The target was a protein containing the ligand-binding domain of an AsnC/Lrp transcription regulator. Its site combined a partly acidic helical surface, a neighbouring strand and the loop beyond it.

Target sequence: MITAFVLIKTDASRIPETAEEISAIEGISEVYSVTGEWDLIAVARVAQHEDLADVIADKLSKVPAVVHTTTHIAFRAYSQHDLDAAFALGFEE

Starting minibinder, 91 residues: SRYEIERLMNRALEAALGVRGGDLERIDELVRALERLVELARRMSEDAYRAARTALETAREARRNGASPALVKRVLDNIGDLVDEVEEALQ

Structure prediction before any mutation:
């Protein structure tokens, strides 16, 4: 299972419609409207790295209102469990 | 070093996706990232080195002969193999 975060710049007048269209793409598990420089963040989950081309290059990037994308592949997840085990605030010996 | 190799693998994947999406100028960025990855992978394992070299050879073919969709999908597959080998070596 490969997880990727796709940062999306889109036509500001079409953010809700664009998010809905992207969320319907097979391989996209969730889409968030966000603040800041980017308009949307999509979470892609696929079985293999070559499947990212089908989801992102072939489908997501061709949504008409999508202006620009950049993709970050997740290599490692950190959880609250790991932080608790490391002990907060100065007892990390 | 771990940060650098992960950053370069992400750069290679993003560049390959850009090429597949029609941004053909990113083929040089892809090749450069893979060249650096070959150097780093050589110090990690034979399997990582071979995966990186295969990815680089495929990317260079795409630069020379045209980045057809099939050839770019092969590059992505090759980079995926490299990611798997690097993660195994880092355990």
């Amino acid at each position: 299972m490969i997880t990727a975060f796709v940062l999306i710049k889109t036509d500001a007048s079409r953010i809700p419609e664009t998010a809905e269209e992207i969320s319907a793409i097979e391989g996209i598990s969730e889409v968030y409207s966000v603040t800041g420089e980017w308009d949307l963040i999509a979470v892609a989950r696929v079985a293999q790295h070559e499947d990212l081309a089908d989801v992102i290059a072939d489908k997501l990037s061709k949504v008409p209102a999508v202006v620009h994308t950049t993709t970050h592949i997740a290599f490692r997840a950190y959880s609250q469990h790991d932080l608790d085990a490391a002990f907060a605030l100065g007892f990390e010996e | 070093s771990r940060y650098e190799i992960e950053r370069l693998m992400n750069r290679a994947l993003e560049a390959a996706l850009g090429v597949r999406g029609g941004d053909l100028e990113r083929i040089d960025e892809l090749v450069r990232a893979l060249e650096r990855l070959v150097e780093l992978a050589r110090r990690m394992s034979e399997d990582a080195y071979r995966a990186a070299r295969t990815a680089l050879e495929t990317a260079r073919e795409a630069r020379r002969n045209g980045a057809s969709p099939a050839l770019v999908k092969r590059v992505l597959d090759n980079i995926g193999d490299l990611v798997d080998e690097v993660e195994e070596a880092l355990q």

Binder helices 1 and 4 lay across the target's helical stretch from His49 to Asp58, its strand from Thr70 to Ile73, and its loop residues Phe75 and Arg76. Each mutant was made from the incumbent, the best design up to that point. All structures and outcomes were computed, and none was checked by experiment.

## Mutant 1: Arg20Tyr

Arg20Tyr came out ahead in the prediction and became the incumbent. On helix 1, the arginine had touched target Ala57 and formed a salt bridge with Asp58. Tyrosine gave up the bridge but covered both Ala53 and Ala57, suggesting that these small target side chains offered a good seat for a ring.

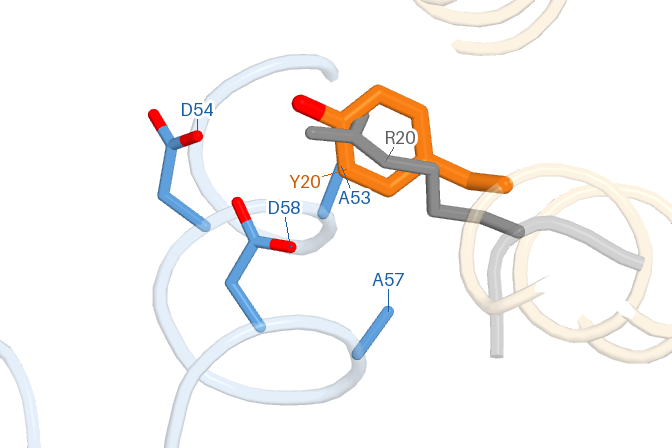
Arg20Tyr is shown with the old side chain gray, the new one orange, and target Ala53, Asp54, Ala57 and Asp58 blue. Each close-up shows one of several predicted models, with close polar atoms joined by dashes; the text counts only contacts that most of the models share.

## Mutant 2: Met9Phe + Leu17Lys

Met9Phe + Leu17Lys ranked far lower and was dropped, with no reliable binding arrangement. Binder Met9 had rested on target Phe75, and binder Leu17 against target Leu52 and Ile56. Burying a charge in that hydrophobic patch was probably costly, although the edits were not separated.

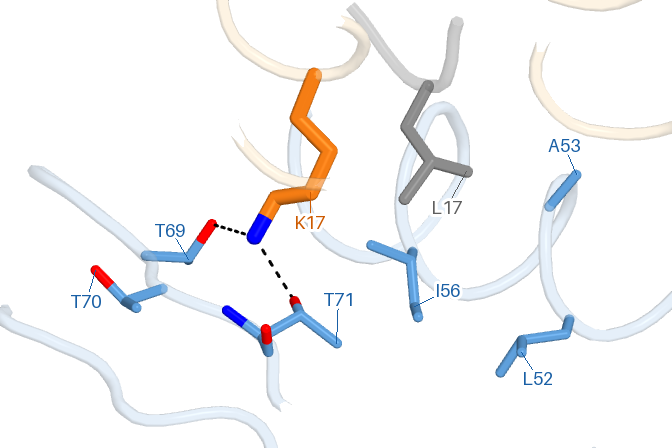
Leu17Lys is shown with target Leu52, Ala53, Ile56 and Thr71.

## Mutant 3: Asn10Leu

Asn10Leu was a poorer predicted binder and was not kept. The asparagine had hydrogen-bonded to the backbone of target Thr71 and touched His72. Leucine, whose side chain cannot make that bond, met target Phe75 in a different pose, so the polar contact may have held helix 1 in register.

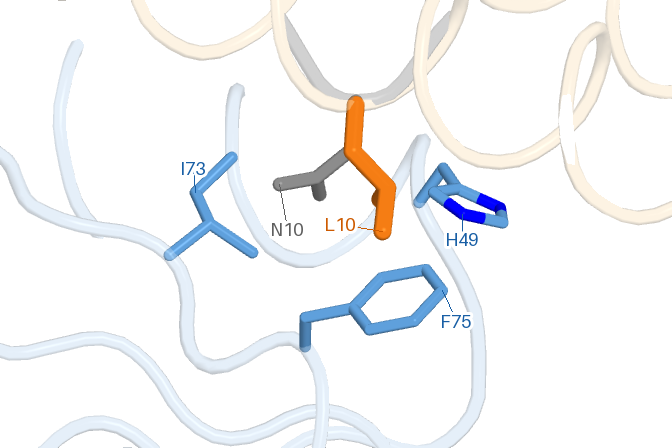
Asn10Leu is shown with target His49, Ile73 and Phe75, the old binder laid onto the new pose.

## Mutant 4: Asn10Ala + Lys73Asp

The predicted effect of Asn10Ala + Lys73Asp was negative, and the incumbent stayed. The pose shifted, with binder residue 10 leaving the strand for target Phe75. On helix 4, Lys73 had paired with target Asp54, whereas aspartate found no steady partner, perhaps repelled by the acidic surface. Either loss could have mattered.

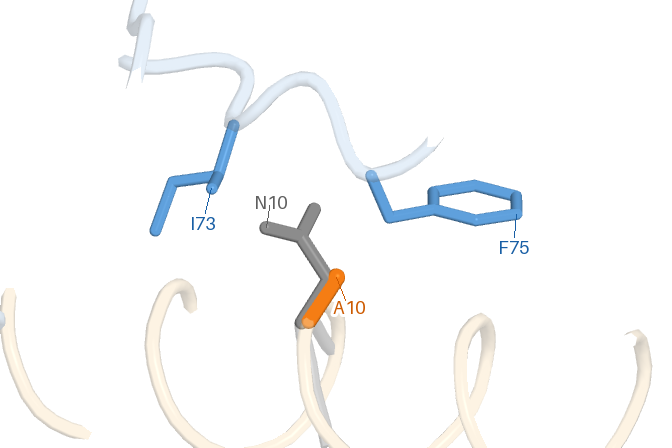
Asn10Ala is shown with target Ile73 and Phe75, the old binder laid onto the new pose.

## Mutant 5: Glu14Asp + Leu90Val

Glu14Asp + Leu90Val ranked higher, and both edits were carried forward. The shorter acid kept its hydrogen bond to the backbone of target Thr71, while the valine on helix 4 only grazed target Arg76. Binder Asn10 gained a bond to the backbone of target Ile73, and binder Leu13 reached target Leu52. Helix 1 may have seated better, but neither edit could be credited alone.

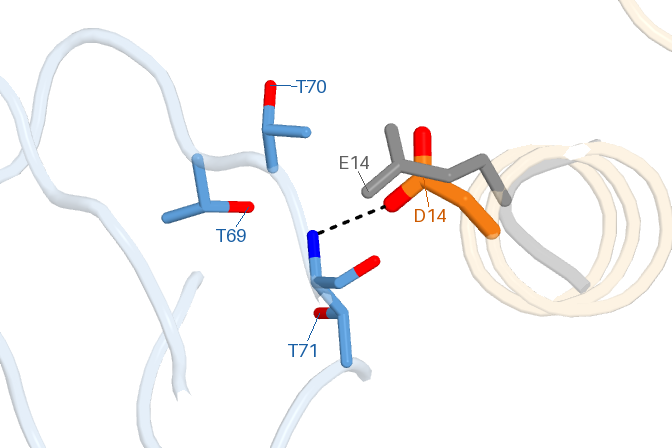
Glu14Asp is shown with target Thr69, Thr70 and Thr71.

## Mutant 6: Met9Leu

Met9Leu came out about level in the prediction, leaving the incumbent in place. Both side chains leaned on target Phe75, which apparently accepted either hydrophobic partner.

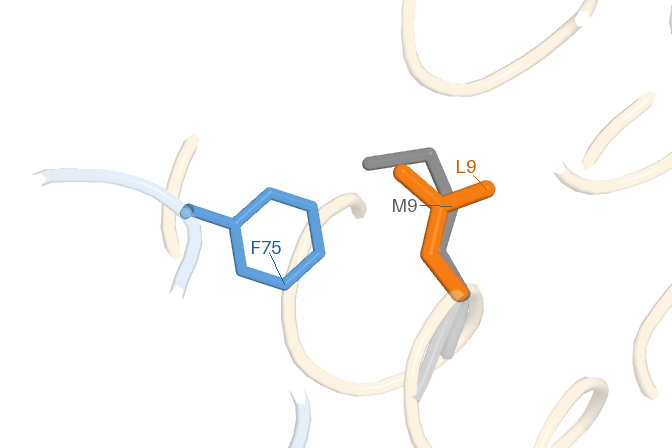
Met9Leu is shown with target Phe75.

## Mutant 7: Lys73Glu + Leu76Ala

Lys73Glu + Leu76Ala was expected to be a much weaker binder and was discarded. No dependable pose emerged. The first edit reversed the charge facing target Asp54, and the second trimmed a side chain covering target Glu50 and Ala53, so helix 4 plausibly lost both attraction and packing.

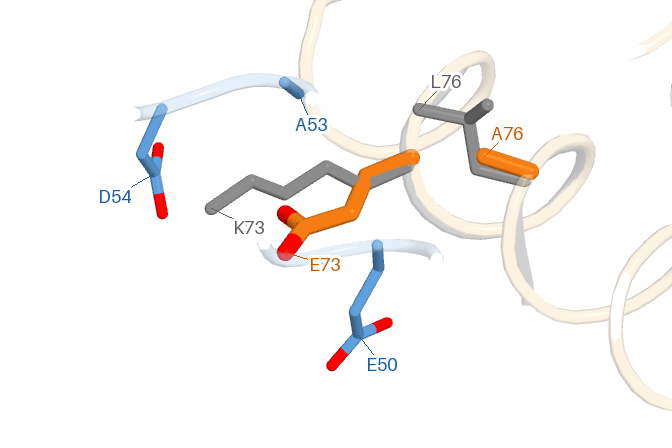
Lys73Glu + Leu76Ala is laid onto the earlier pose, beside target Glu50, Ala53 and Asp54.

## Mutant 8: Gly18Ala + Tyr20Arg

Gly18Ala + Tyr20Arg came out behind in the prediction and was set aside. Binder position 18 made no lasting contact either way. Arginine touched target Ala53 and Ala57 and bridged to Asp54 and Asp58, while binder Lys73 lost target Ala53. As in the first mutant, salt bridges here seemed worth less than the ring.

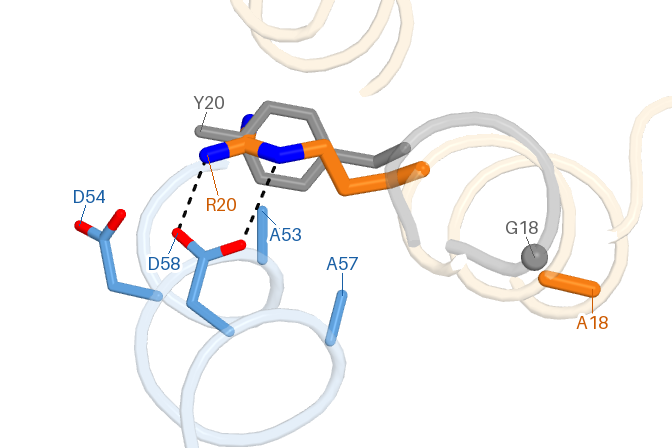
Gly18Ala + Tyr20Arg is shown with target Ala53, Asp54, Ala57 and Asp58.

## Mutant 9: Met9Phe + Leu13Phe

Met9Phe + Leu13Phe ranked about the same and was not adopted. Binder Phe9 stayed on target Phe75, while binder Phe13 kept target His49 and Ile73 but lost Leu52. Helix 4 gained contacts with target His49 and Glu50, perhaps offsetting a lost hydrogen bond from binder Asn10 to target Thr71.

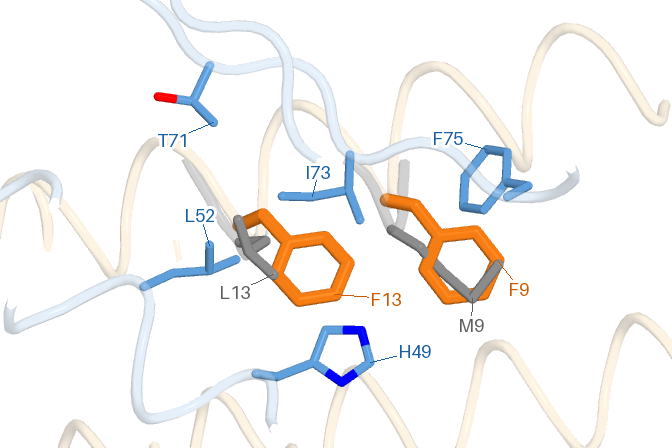
Met9Phe + Leu13Phe is shown with target His49, Leu52, Ile73 and Phe75.

## Mutant 10: Leu17Met

Leu17Met was a far poorer predicted binder, so leucine stayed. Methionine kept target Leu52 and Thr71 but traded Ala53 for Ile56, and binder Lys73 also lost target Ala53. These modest changes hardly explained so large a drop, though the patch may favor leucine's branched shape.

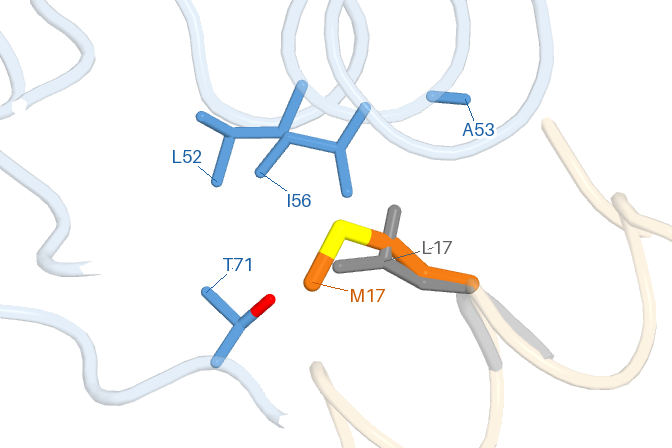
Leu17Met is shown with target Leu52, Ala53, Ile56 and Thr71.

## Mutant 11: Lys73Asn

Lys73Asn had a strongly negative predicted effect and was dropped. The short, neutral asparagine only brushed target Glu50 and Ala53, and the salt bridge to Asp54 was gone. This acidic stretch of the target appeared to need lysine's reach and charge.

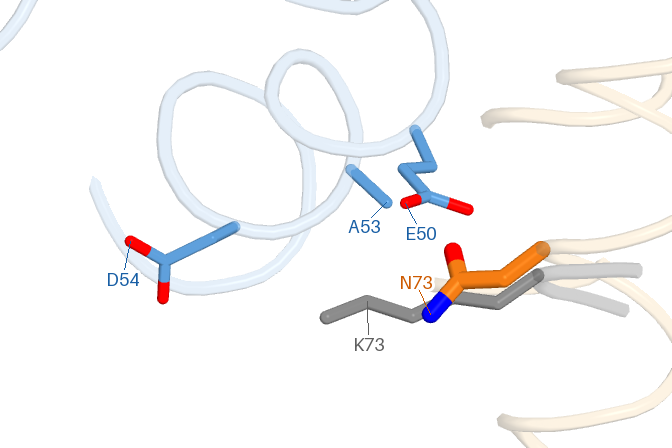
Lys73Asn is shown with target Glu50, Ala53 and Asp54.

## Mutant 12: Glu6Ala + Glu87Gln

Glu6Ala + Glu87Gln ranked lower and was not kept. Binder residue 6 lost its contact with target Phe75. On helix 4, residue 87 exchanged a salt bridge with target Arg76 for packing and a backbone hydrogen bond at Phe75. Removing two acids near the target's arginine may have outweighed the new contacts.

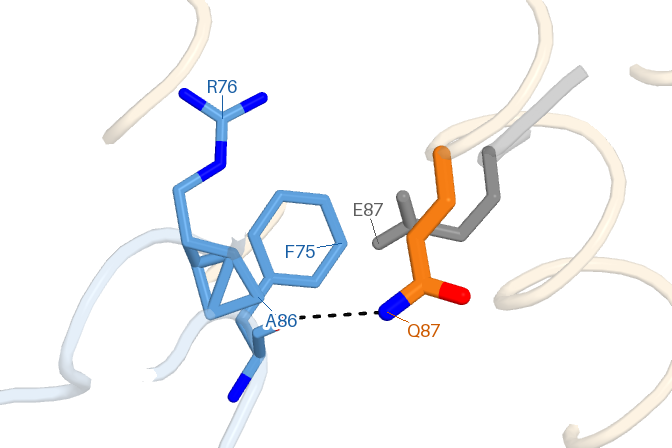
Glu87Gln is shown with target Phe75, Arg76 and Ala86.

## Mutant 13: Val83Ile

Val83Ile was expected to be a stronger binder and became the incumbent. This helix 4 residue still lay against target His49 and Phe75, where an extra carbon probably filled the space better. Binder Asn10 also picked up target Phe75 while losing a hydrogen bond to His72.

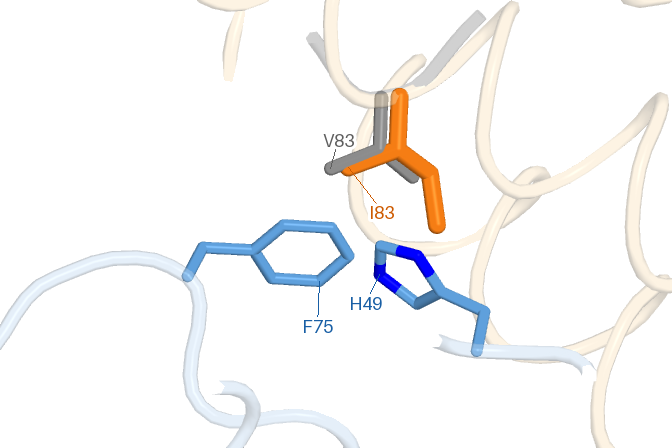
Val83Ile is shown with target His49 and Phe75.

## Mutant 14: Met9Leu + Asp77Ala

The predicted effect of Met9Leu + Asp77Ala was positive, and both edits were retained. Alanine on helix 4 still touched target Glu50 but removed the close approach of two negative charges, and binder Lys73 now met that glutamate too. Leucine stayed on target Phe75. Since Met9Leu alone had been neutral earlier, relief of repulsion was the likelier cause.

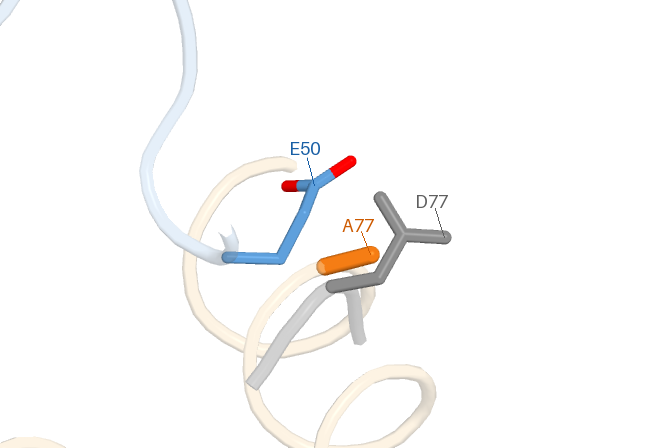
Asp77Ala is shown with target Glu50.

## Mutant 15: Leu13Ala

Leu13Ala came out behind in the prediction and was discarded. Alanine touched target Ile73 instead of Leu52, and binder Asn10 lost its contacts with target Thr71 and Phe75. The smaller side chain probably left the middle of the interface underfilled.

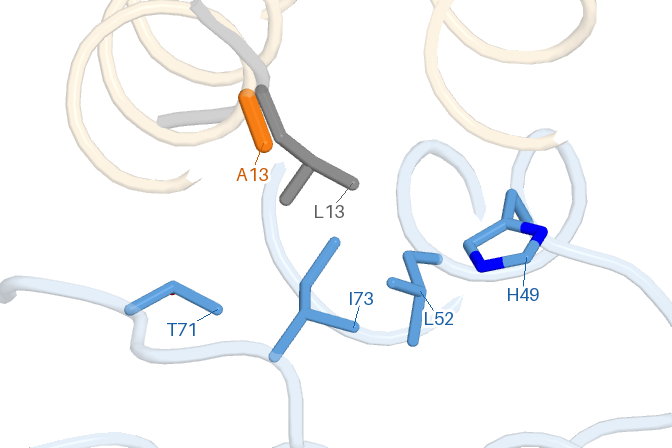
Leu13Ala is shown with target His49, Leu52, Thr71 and Ile73.

## Mutant 16: Gly21Met + Glu87Trp

Gly21Met + Glu87Trp ranked far lower, and the incumbent held. Both positions had only skimmed the target. Methionine now pressed on target Ala57, and tryptophan on target Phe75 and Arg76. The added contacts did not explain the fall, though bulk at both edges may have strained the fit.

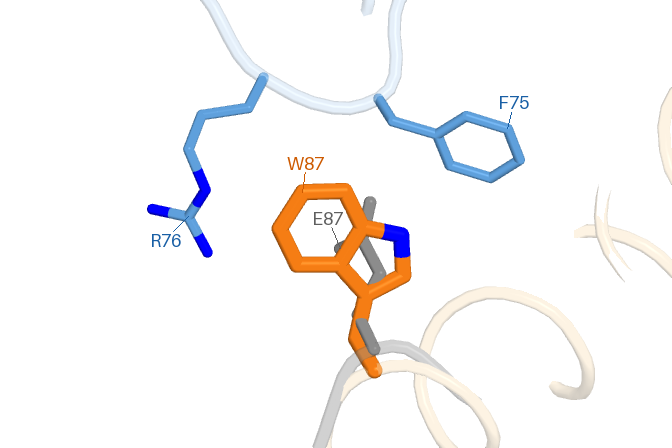
Glu87Trp is shown with target Phe75 and Arg76.

## Mutant 17: Glu6Arg

Glu6Arg was expected to be a weaker binder and was set aside. Arginine still lay on target Phe75, but binder Asn10 lost that ring and its bond to the backbone of target Ile73. A positive charge may have been unwelcome near the loop bearing target Arg76.

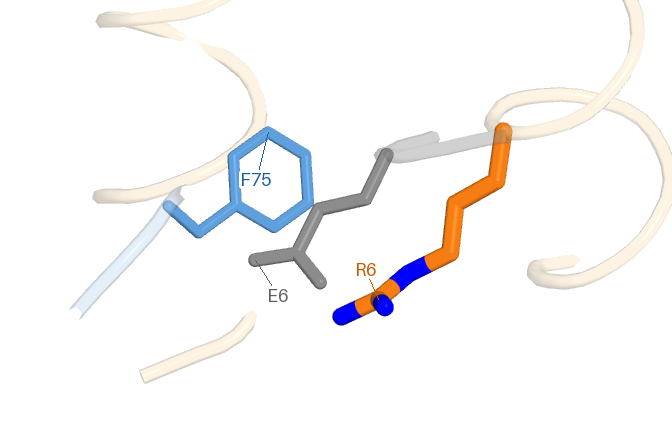
Glu6Arg is shown with target Phe75.

## Mutant 18: Leu13Phe

Leu13Phe was a poorer predicted binder and was not adopted. The ring added target His49 and Ile73 to Leu52, but binder Asn10 lost target Phe75 and binder Lys73 lost target Glu50. Having been tolerated alongside Met9Phe in an earlier incumbent, its fit probably depended on its neighbours.

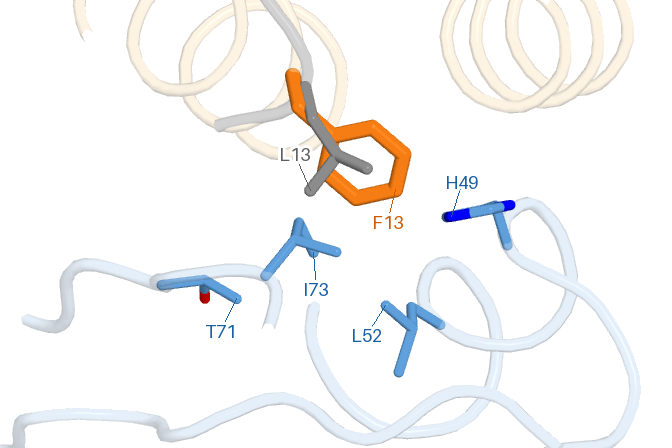
Leu13Phe is shown with target His49, Leu52, Thr71 and Ile73.

## What the predictions favored

The best design was mutant 14, which ranked far higher than the start and carried Met9Leu + Glu14Asp + Arg20Tyr + Asp77Ala + Val83Ile + Leu90Val.

Final sequence: SRYEIERLLNRALDAALGVYGGDLERIDELVRALERLVELARRMSEDAYRAARTALETAREARRNGASPALVKRVLANIGDLIDEVEEAVQ

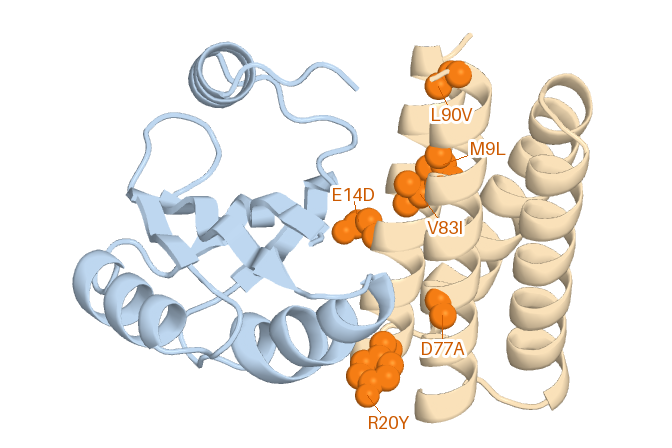
The final complex is shown with the target pale blue, the binder pale orange and the changed side chains as orange spheres.

On binder helix 1, the predictions favored Asn10 and Asp14 hydrogen-bonding to the target strand's backbone, leucines at 13 and 17 against target Leu52, and tyrosine at 20 over target Ala53 and Ala57. Facing target Phe75, binder position 9 tolerated several hydrophobic residues, while position 6 did best as glutamate.

On helix 4, they favored Lys73 paired with target Asp54, Leu76 and an uncharged Ala77 beside target Glu50, and Ile83 against target His49 and Phe75. They disfavored acids facing the target's acidic helix and replacements for binder Asn10, Leu17 or Lys73. Extra bulk or extra salt bridges did not reliably improve predicted binding.